The starting design was an antibody Fv modelled against an anti-sigma factor antagonist. All structures and outcomes described here were computed, and none was tested experimentally.

Target sequence: MNAGIGQTWRSKTTVRNRTAVVTLFGELDIAGAGELRDVLHAAIARATQVQVDMARVTFIDSTVLTTFVNAHHRAADASVSFAVVNPAGHVRRVLTMTGILSLLTSPEDDD

Starting design: VH: QVQLVQSGAEVKKPGSSVKVSCKASGGTLNRIIYHWVRQAPGQGLEWIGRILLVLGEANYNQKFKGRATITADKSTSTAYMELSSLRSEDTAVYYCARGILIRGESSTYWGQGTLVTVSS VL: QIQLTQSPSSLSASVGDRVTITCSASSSIEILYWYQQKPGKAPKAWIYYASNLMSGVPSRFSGSGSGTDYTLTISSLQPEDFATYYCQQVGDYDVTFGGGTKVEIK

Structure prediction before any mutation:
């Protein structure tokens, strides 16, 4: 589905020992937000820890930020550890400018 | 093209409150971050706080914590900043600014400013 | 809270002069903007991410730096460059402006 014509991003999910690693690639914008949500929610449903690896993400539109924040909330509600890992460059700047870098990159404190 | 139009100048007494509005034309406010910045006469720029509209949560400069409230109304495309317990040193021009990152375009727009005068 | 110290606070220079303004942060920062403000007007974004010129900014302007030390340079000062210049850092927890540098043309 998300490999449609002109798609700017893709994902790969690996689950081991109840840890899901969702690796994201490319440029994330509003067009991919719904599918990204589904990918993140599926990972949360399958694991007790979700890491979203953004090392290969080169662009993120500020409109996609709600997708990550909503996934963070959903994971917290389900007692699933959720964190973005390896944000760099433009992605790190967007997360910093919006004040959510620590929210998304700090593994939750589920105690 | 985004325009930020702020409410008009206000004269206030010490101890009262002021609420400044900032209406954006064009674009969807759900995806935008707003900053409020003030400038006292002859002085530099001072950040008050920001709000990310999609989350509805605001971050504040510690100096204004407890006195400043930043909110937004998505239905009217309007952001607000309210400052309570006004003092004479709060006399300033208050600016709203839209802070977004857009590839290939300027992403920073400022309102025209709102003069708030606090006098006895 | 990160403090930004701009130097000098003011300067006078002649048309054609090279002008350098510095902005020093109390600890390492990642996002640094420069703004130009003319009297009676709102600030304008001038340089983003330390070194990238906003659209419409003349090429005589440049920015550089990383970590704690940043500069704005005007290679050949023009009369229209009379203004106050502010640096700004944007952080996860706070946003801070420098104190400003007023540039006056002799």
């Amino acid at each position: 589905m998300n490999a449609g014509i002109g798609q700017t991003w893709r994902s790969k999910t690996t689950v081991r020992n109840r840890t899901a690693v969702v690796t994201l690639f490319g440029e994330l914008d509003i067009a991919g937000a719904g599918e990204l949500r589904d990918v993140l929610h599926a990972a949360i449903a399958r694991a007790t820890q979700v890491q979203v690896d953004m090392a290969r993400v080169t662009f993120i539109d500020s409109t996609v930020l709600t997708t990550f924040v909503n996934a963070h909330h959903r994971a917290a509600d389900a007692s699933v550890s959720f964190a973005v890992v390896n944000p760099a460059g433009h992605v790190r700047r967007v997360l910093t400018m919006t004040g959510i870098l620590s929210l998304l990159t700090s593994p939750e404190d589920d105690d | 093209q985004v325009q930020l139009v702020q409410s008009g100048a206000e004269v206030k007494k010490p101890g009262s409150s002021v609420k400044v509005s900032c209406k954006a034309s064009g674009g969807t406010l759900n995806r935008i971050i707003y900053h409020w910045v003030r400038q006292a006469p002859g002085q530099g720029l001072e950040w008050i706080g920001r709000i990310l509209l999609v989350l509805g949560e605001a971050n504040y400069n510690q100096k204004f914590k407890g006195r400043a409230t930043i909110t937004a109304d998505k239905s009217t495309s309007t952001a607000y900043m309210e400052l309570s317990s006004l003092r004479s040193e709060d006399t300033a021009v208050y600016y709203c600014a839209r802070g977004i990152l857009i590839r290939g375009e300027s992403s920073t727009y400022w309102g025209q400013g709102t003069l708030v005068t606090v006098s006895s | 809270q990160i403090q930004l110290t701009q130097s000098p606070s003011s300067l006078s220079a002649s048309v054609g002069d090279r002008v350098t303004i510095t902005c020093s942060a109390s600890s390492s920062i990642e996002i640094l903007y420069w703004y130009q403000q003319k009297p009676g007007k709102a600030p304008k974004a001038w340089i983003y991410y330390a070194s990238n010129l906003m659209s419409g900014v003349p090429s005589r302007f440049s920015g550089s730096g990383s970590g704690t030390d940043y500069t704005l340079t005007i290679s050949s000062l023009q009369p229209e460059d009379f203004a106050t210049y502010y640096c700004q850092q944007v952080g996860d927890y706070d946003v801070t402006f420098g104190g400003g540098t007023k540039v006056e043309i002799k």

Residues are numbered sequentially along each chain, not by an antibody scheme. The Fv sat on a mostly helical surface, with light-chain I31, Y49 and V90 around target M97 and heavy-chain R50 hydrogen-bonded to that methionine's backbone. Heavy-chain I33 and L52 rested on target T98, while light-chain D92 engaged the target backbone from I100 to S102. Salt bridges joined heavy-chain R103 to target E27 and light-chain E30 to target R92.

## Variant 1: substitutions in both chains

Heavy-chain R50→T and V54→N, with light-chain I31→M and D92→M, decreased predicted affinity relative to the start. The hydrogen-bonding side chains of R50 and D92 were gone, and I31, which had lain against target R93, T96 and M97, was reshaped. V54 had only grazed target T66. The variant had no reliable pose, and no single substitution could be blamed.

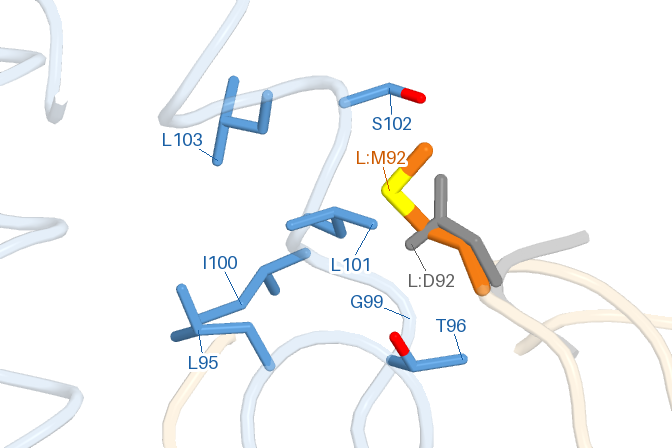
Light-chain D92→M overlaid on the earlier pose, with the old side chain gray, the new one orange and target residues, including G99 to S102, blue. These views use one predicted model apiece and draw its polar contacts as dashes; a bond that most other predictions lack is treated as absent in the text.

## Variant 2: light-chain CDR-L2 and CDR-L3

Combining light-chain Y49→H, V90→S, D92→G and Y93→T decreased predicted affinity sharply. Y49 and V90 had flanked target M97, and D92 and Y93 had hydrogen-bonded to target S102. The smaller replacements may have given up both packing and polar contacts, but their placement was too uncertain to tell.

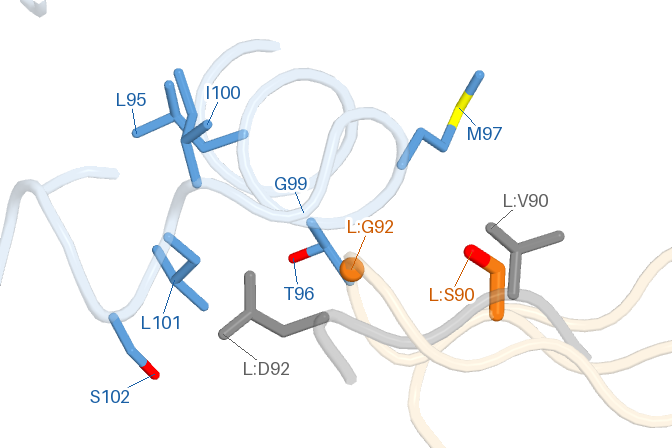
Light-chain D92→G and V90→S on the earlier pose, near target M97 and G99 to S102.

## Variant 3: light-chain I31→L

On its own, light-chain I31→L caused a large decrease in predicted affinity. Isoleucine had fitted against target R93, T96 and M97, whereas the leucine variant could not be placed with confidence. The two residues share size and hydrophobicity, so the position of the branch may have mattered.

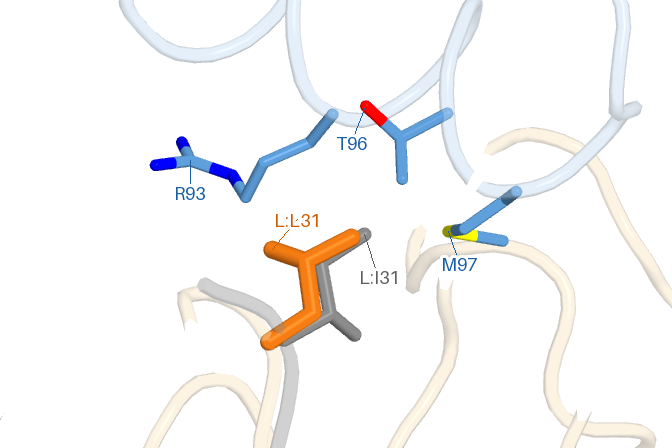
Light-chain I31→L on the earlier pose, beside target R93, T96 and M97.

## Variant 4: heavy-chain R103→I

Predicted affinity decreased with heavy-chain R103→I. This CDR-H3 arginine had paired with target E27 and leaned on target F59. No dependable pose emerged, but isoleucine cannot form a salt bridge, which plausibly explained the loss.

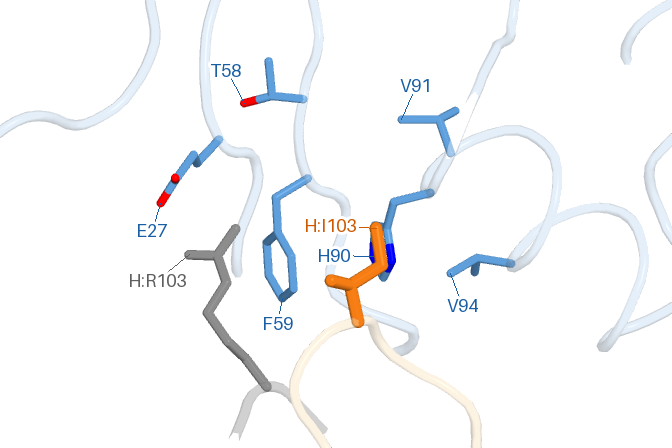
Heavy-chain R103→I on the earlier pose, with target E27 and F59.

## Variant 5: substitutions across several loops

Heavy-chain R50→Y and L101→R, together with light-chain I31→L and Y33→N, greatly decreased predicted affinity. Heavy-chain L101 had lightly touched target H90 and V94, and light-chain Y33 had brushed target M97. The new contacts were unresolved, though the arginine that bonded to the M97 backbone was gone. Since I31→L had been very costly alone, the result said little about the other substitutions.

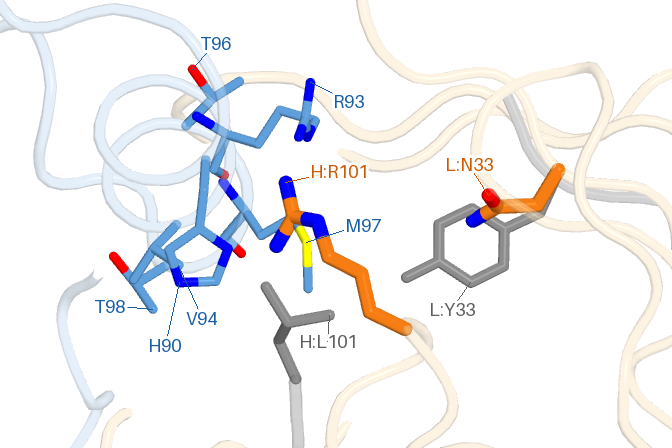
Heavy-chain L101→R and light-chain Y33→N on the earlier pose, near target H90, V94 and M97.

## Variant 6: light-chain Y49→R

A steep decrease in predicted affinity followed light-chain Y49→R. The CDR-L2 tyrosine had rested against target R93 and M97. Arginine would remove the aromatic ring and bring positive charge near R93, a possible cause that the uncertain pose could not confirm.

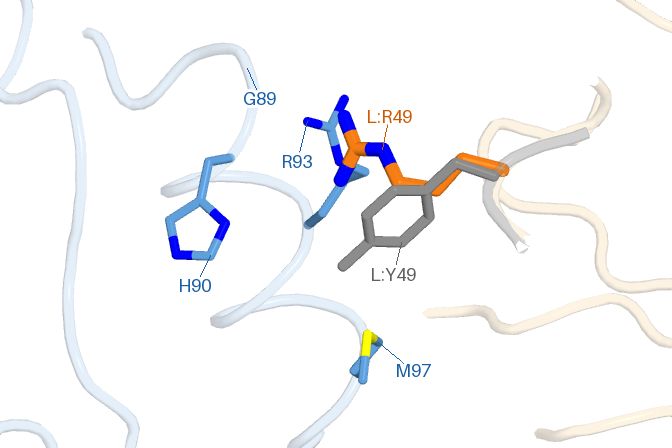
Light-chain Y49→R on the earlier pose, with target H90, R93 and M97.

## Variant 7: heavy-chain R50→N

Heavy-chain R50→N decreased predicted affinity by a wide margin. From CDR-H2, arginine had reached the backbone of target M97. Asparagine can also donate hydrogen bonds but was probably too short here, although no trustworthy pose was obtained.

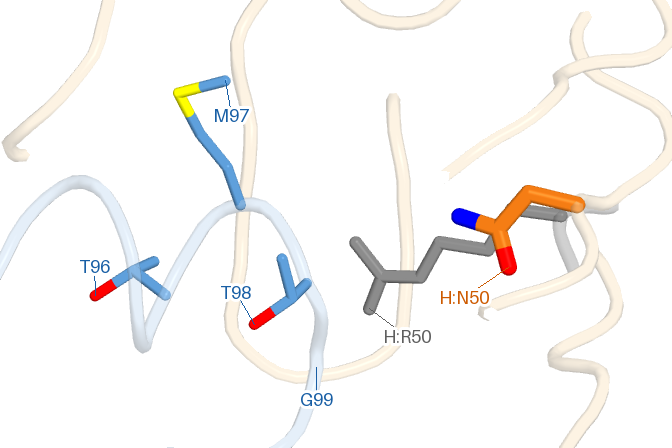
Heavy-chain R50→N on the earlier pose, beside target T96 to G99.

## Variant 8: light-chain G91→E

With light-chain G91→E, predicted affinity decreased greatly, and the start remained the current lead. Glycine had only skimmed target T96 and the variant's placement was uncertain, so contacts did not explain the loss. Glutamate may have crowded the site or disturbed the CDR-L3 conformation that presented light-chain D92.

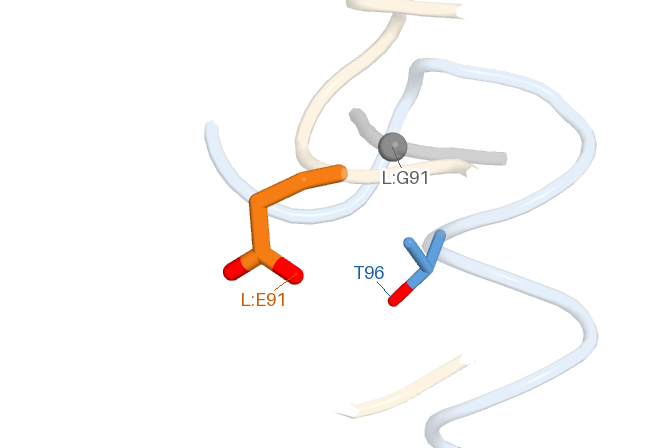
Light-chain G91→E on the earlier pose, next to target T96.

## Variant 9: heavy-chain R31→I

Heavy-chain R31→I produced a large increase in predicted affinity and became the current lead. The CDR-H1 arginine had made only glancing contact with target S62 and T63, whereas isoleucine settled against target D61, S62, L65 and V94. Packing also appeared between heavy-chain V54 and target S62, heavy-chain L101 and target V94, and light-chain Y33 and target M97. A compact, uncharged side chain seemed to suit this partly hydrophobic patch and let neighbouring loops sit closer.

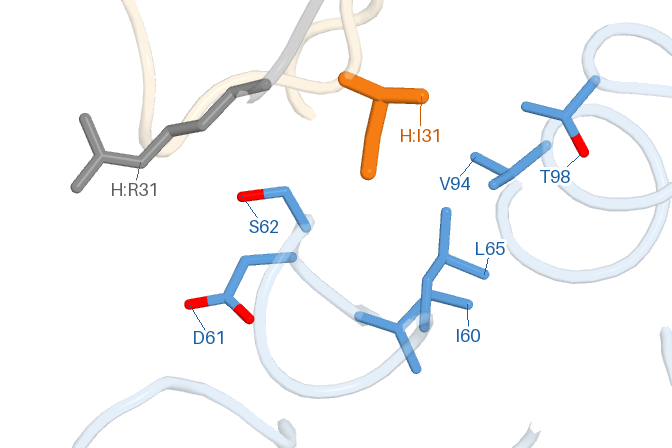
Heavy-chain R31→I, with the previous binder overlaid on the new pose, among target D61, S62, L65 and V94.

## Variant 10: light-chain Y93→S

Light-chain Y93→S left predicted affinity about unchanged and was not kept. Tyrosine had packed against and hydrogen-bonded to target S102, while serine made no lasting contact. A hydrogen bond from heavy-chain R50 to the target T96 backbone also disappeared. These interactions apparently contributed little.

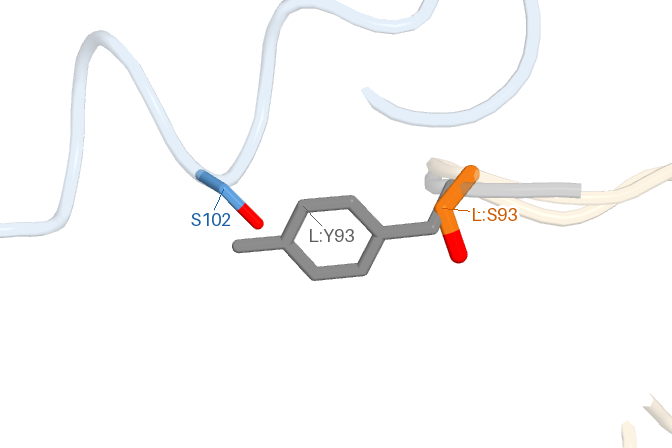
Light-chain Y93→S beside target S102.

## Variant 11: CDR-H1, CDR-H3 and CDR-L3

Heavy-chain N30→G, I31→T and I102→G, with light-chain Y93→K, increased predicted affinity, and all were carried into the current lead. In the heavy chain, position 30 still grazed target S62, and T31 touched target D61, S62, L65 and T98 only lightly. G102 brushed target F59 and H90, where isoleucine had made no stable contact. Light-chain K93 kept only a faint contact with target S102. These mostly looser contacts did not explain the gain, and no substitution could be credited alone.

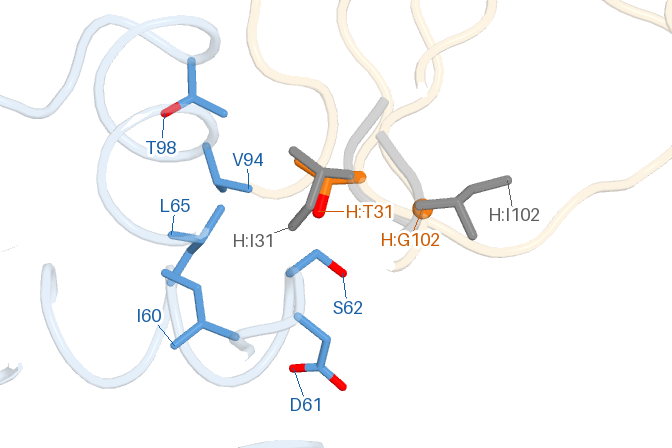
Heavy-chain I31→T and I102→G, with target D61, S62, L65, V94 and T98.

## Variant 12: heavy-chain E57→I

Heavy-chain E57→I increased predicted affinity, making this variant the current lead. The CDR-H2 glutamate had lacked a consistent partner. Isoleucine packed against target I100, as heavy-chain L52 now did too. Covering that hydrophobic side chain apparently outweighed the lost packing of heavy-chain I33 on target M97 and of light-chain D92 on target S102.

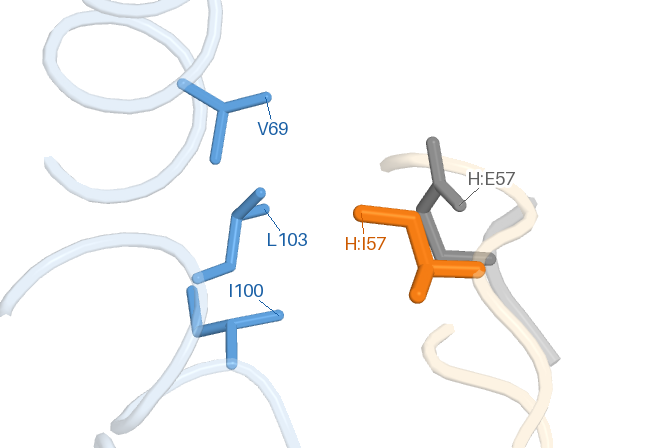
Heavy-chain E57→I near target V69, I100 and L103.

## Variant 13: heavy-chain T31→E

Heavy-chain T31→E brought a decrease in predicted affinity and was dropped. In the current lead, threonine packed against target S62 and hydrogen-bonded to its backbone. Glutamate lay against target S62 and T63 without that bond, and heavy-chain L52, V54 and L101 lost their packing on target I100, S62 and V94, respectively. As with arginine, a long, charged side chain here seemed to hinder close seating.

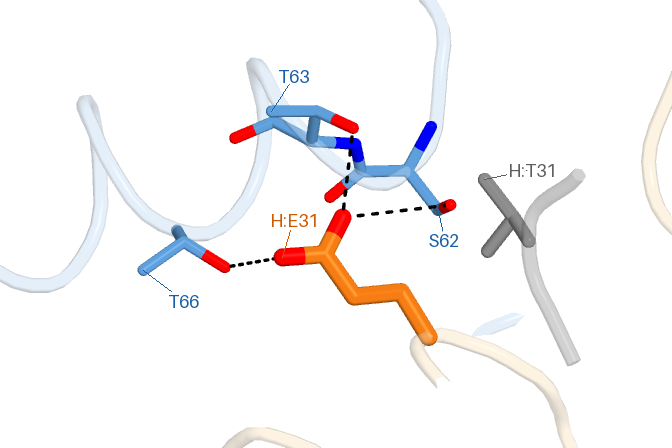
Heavy-chain T31→E, with the previous binder overlaid on the new pose, by target S62, T63 and T66.

## Variant 14: light-chain E30→Q

After light-chain E30→Q, predicted affinity held roughly steady, and the current lead stayed. Glutamine retained neither the salt bridge nor the packing with target R92, and light-chain Y49 lost its packing on target M97. The charge pair may have added little, as is common when water competes for both partners.

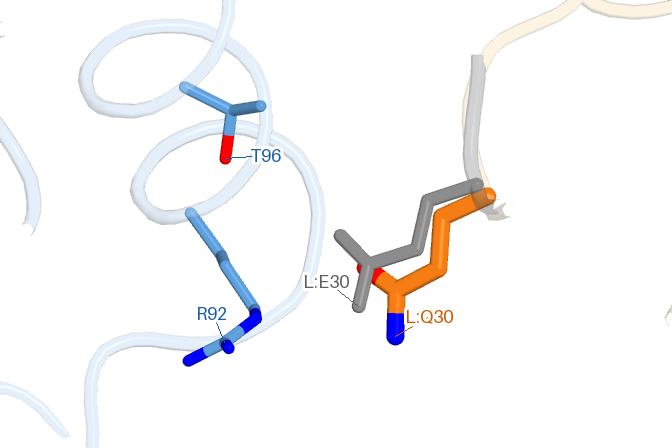
Light-chain E30→Q with target R92 and T96.

## Variant 15: light-chain V90→F

Light-chain V90→F made no clear difference to predicted affinity and was not adopted. Both side chains rested on target M97, suggesting room for a larger hydrophobic group. The backbone of heavy-chain G102 gained a hydrogen bond to target H90, and light-chain D92 regained packing on target S102, without evident benefit.

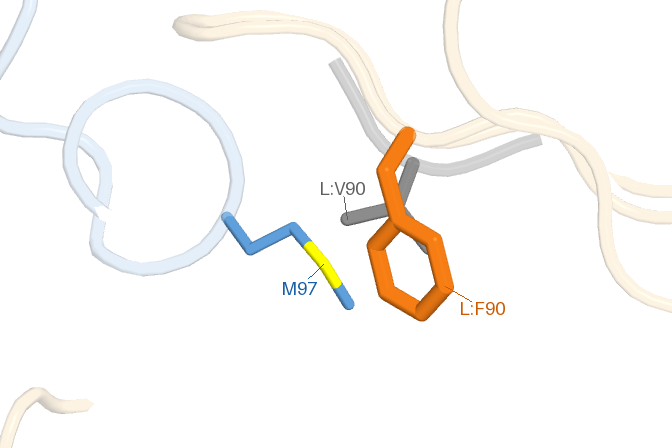
Light-chain V90→F against target M97.

## The resulting design

Variant 12 was the best overall, with a confidently modelled interface and far higher predicted affinity than the start. It carried heavy-chain N30→G, R31→T, E57→I and I102→G, plus light-chain Y93→K.

Final design: VH: QVQLVQSGAEVKKPGSSVKVSCKASGGTLGTIIYHWVRQAPGQGLEWIGRILLVLGIANYNQKFKGRATITADKSTSTAYMELSSLRSEDTAVYYCARGILGRGESSTYWGQGTLVTVSS VL: QIQLTQSPSSLSASVGDRVTITCSASSSIEILYWYQQKPGKAPKAWIYYASNLMSGVPSRFSGSGSGTDYTLTISSLQPEDFATYYCQQVGDKDVTFGGGTKVEIK

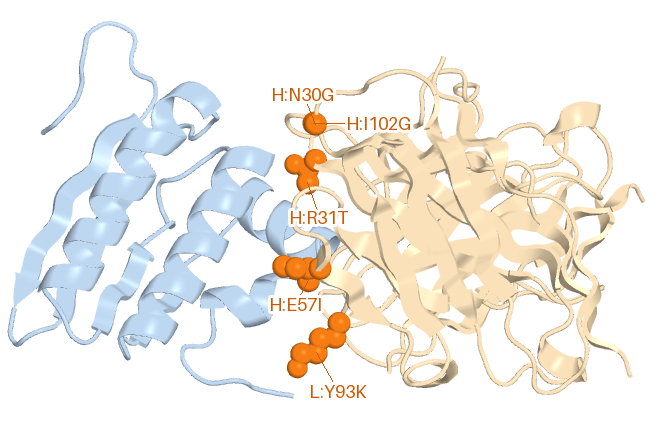
The whole final complex, with the target pale blue, the binder pale orange and side chains that differ from the start as orange spheres.

## What the predictions favored

The predictions favored surrounding target M97 and R93 with a branched isoleucine at light-chain 31 and an aromatic tyrosine at light-chain 49. They also favored arginine at heavy-chain 50, reaching the M97 backbone, and at heavy-chain 103, pairing with target E27. Light-chain D92 held the target backbone from I100 to S102, although it was never substituted alone.

Gains came with a compact, uncharged residue at heavy-chain 31 near target S62 (isoleucine alone, or threonine alongside other substitutions) and a hydrophobic one at heavy-chain 57 over target I100. Light-chain positions 30, 90 and 93 tolerated the single substitutions tried. The predictions argued against long, charged residues at heavy-chain 31, shorter replacements for either interface arginine, and, in the light chain, leucine at 31, arginine at 49 or glutamate in place of G91.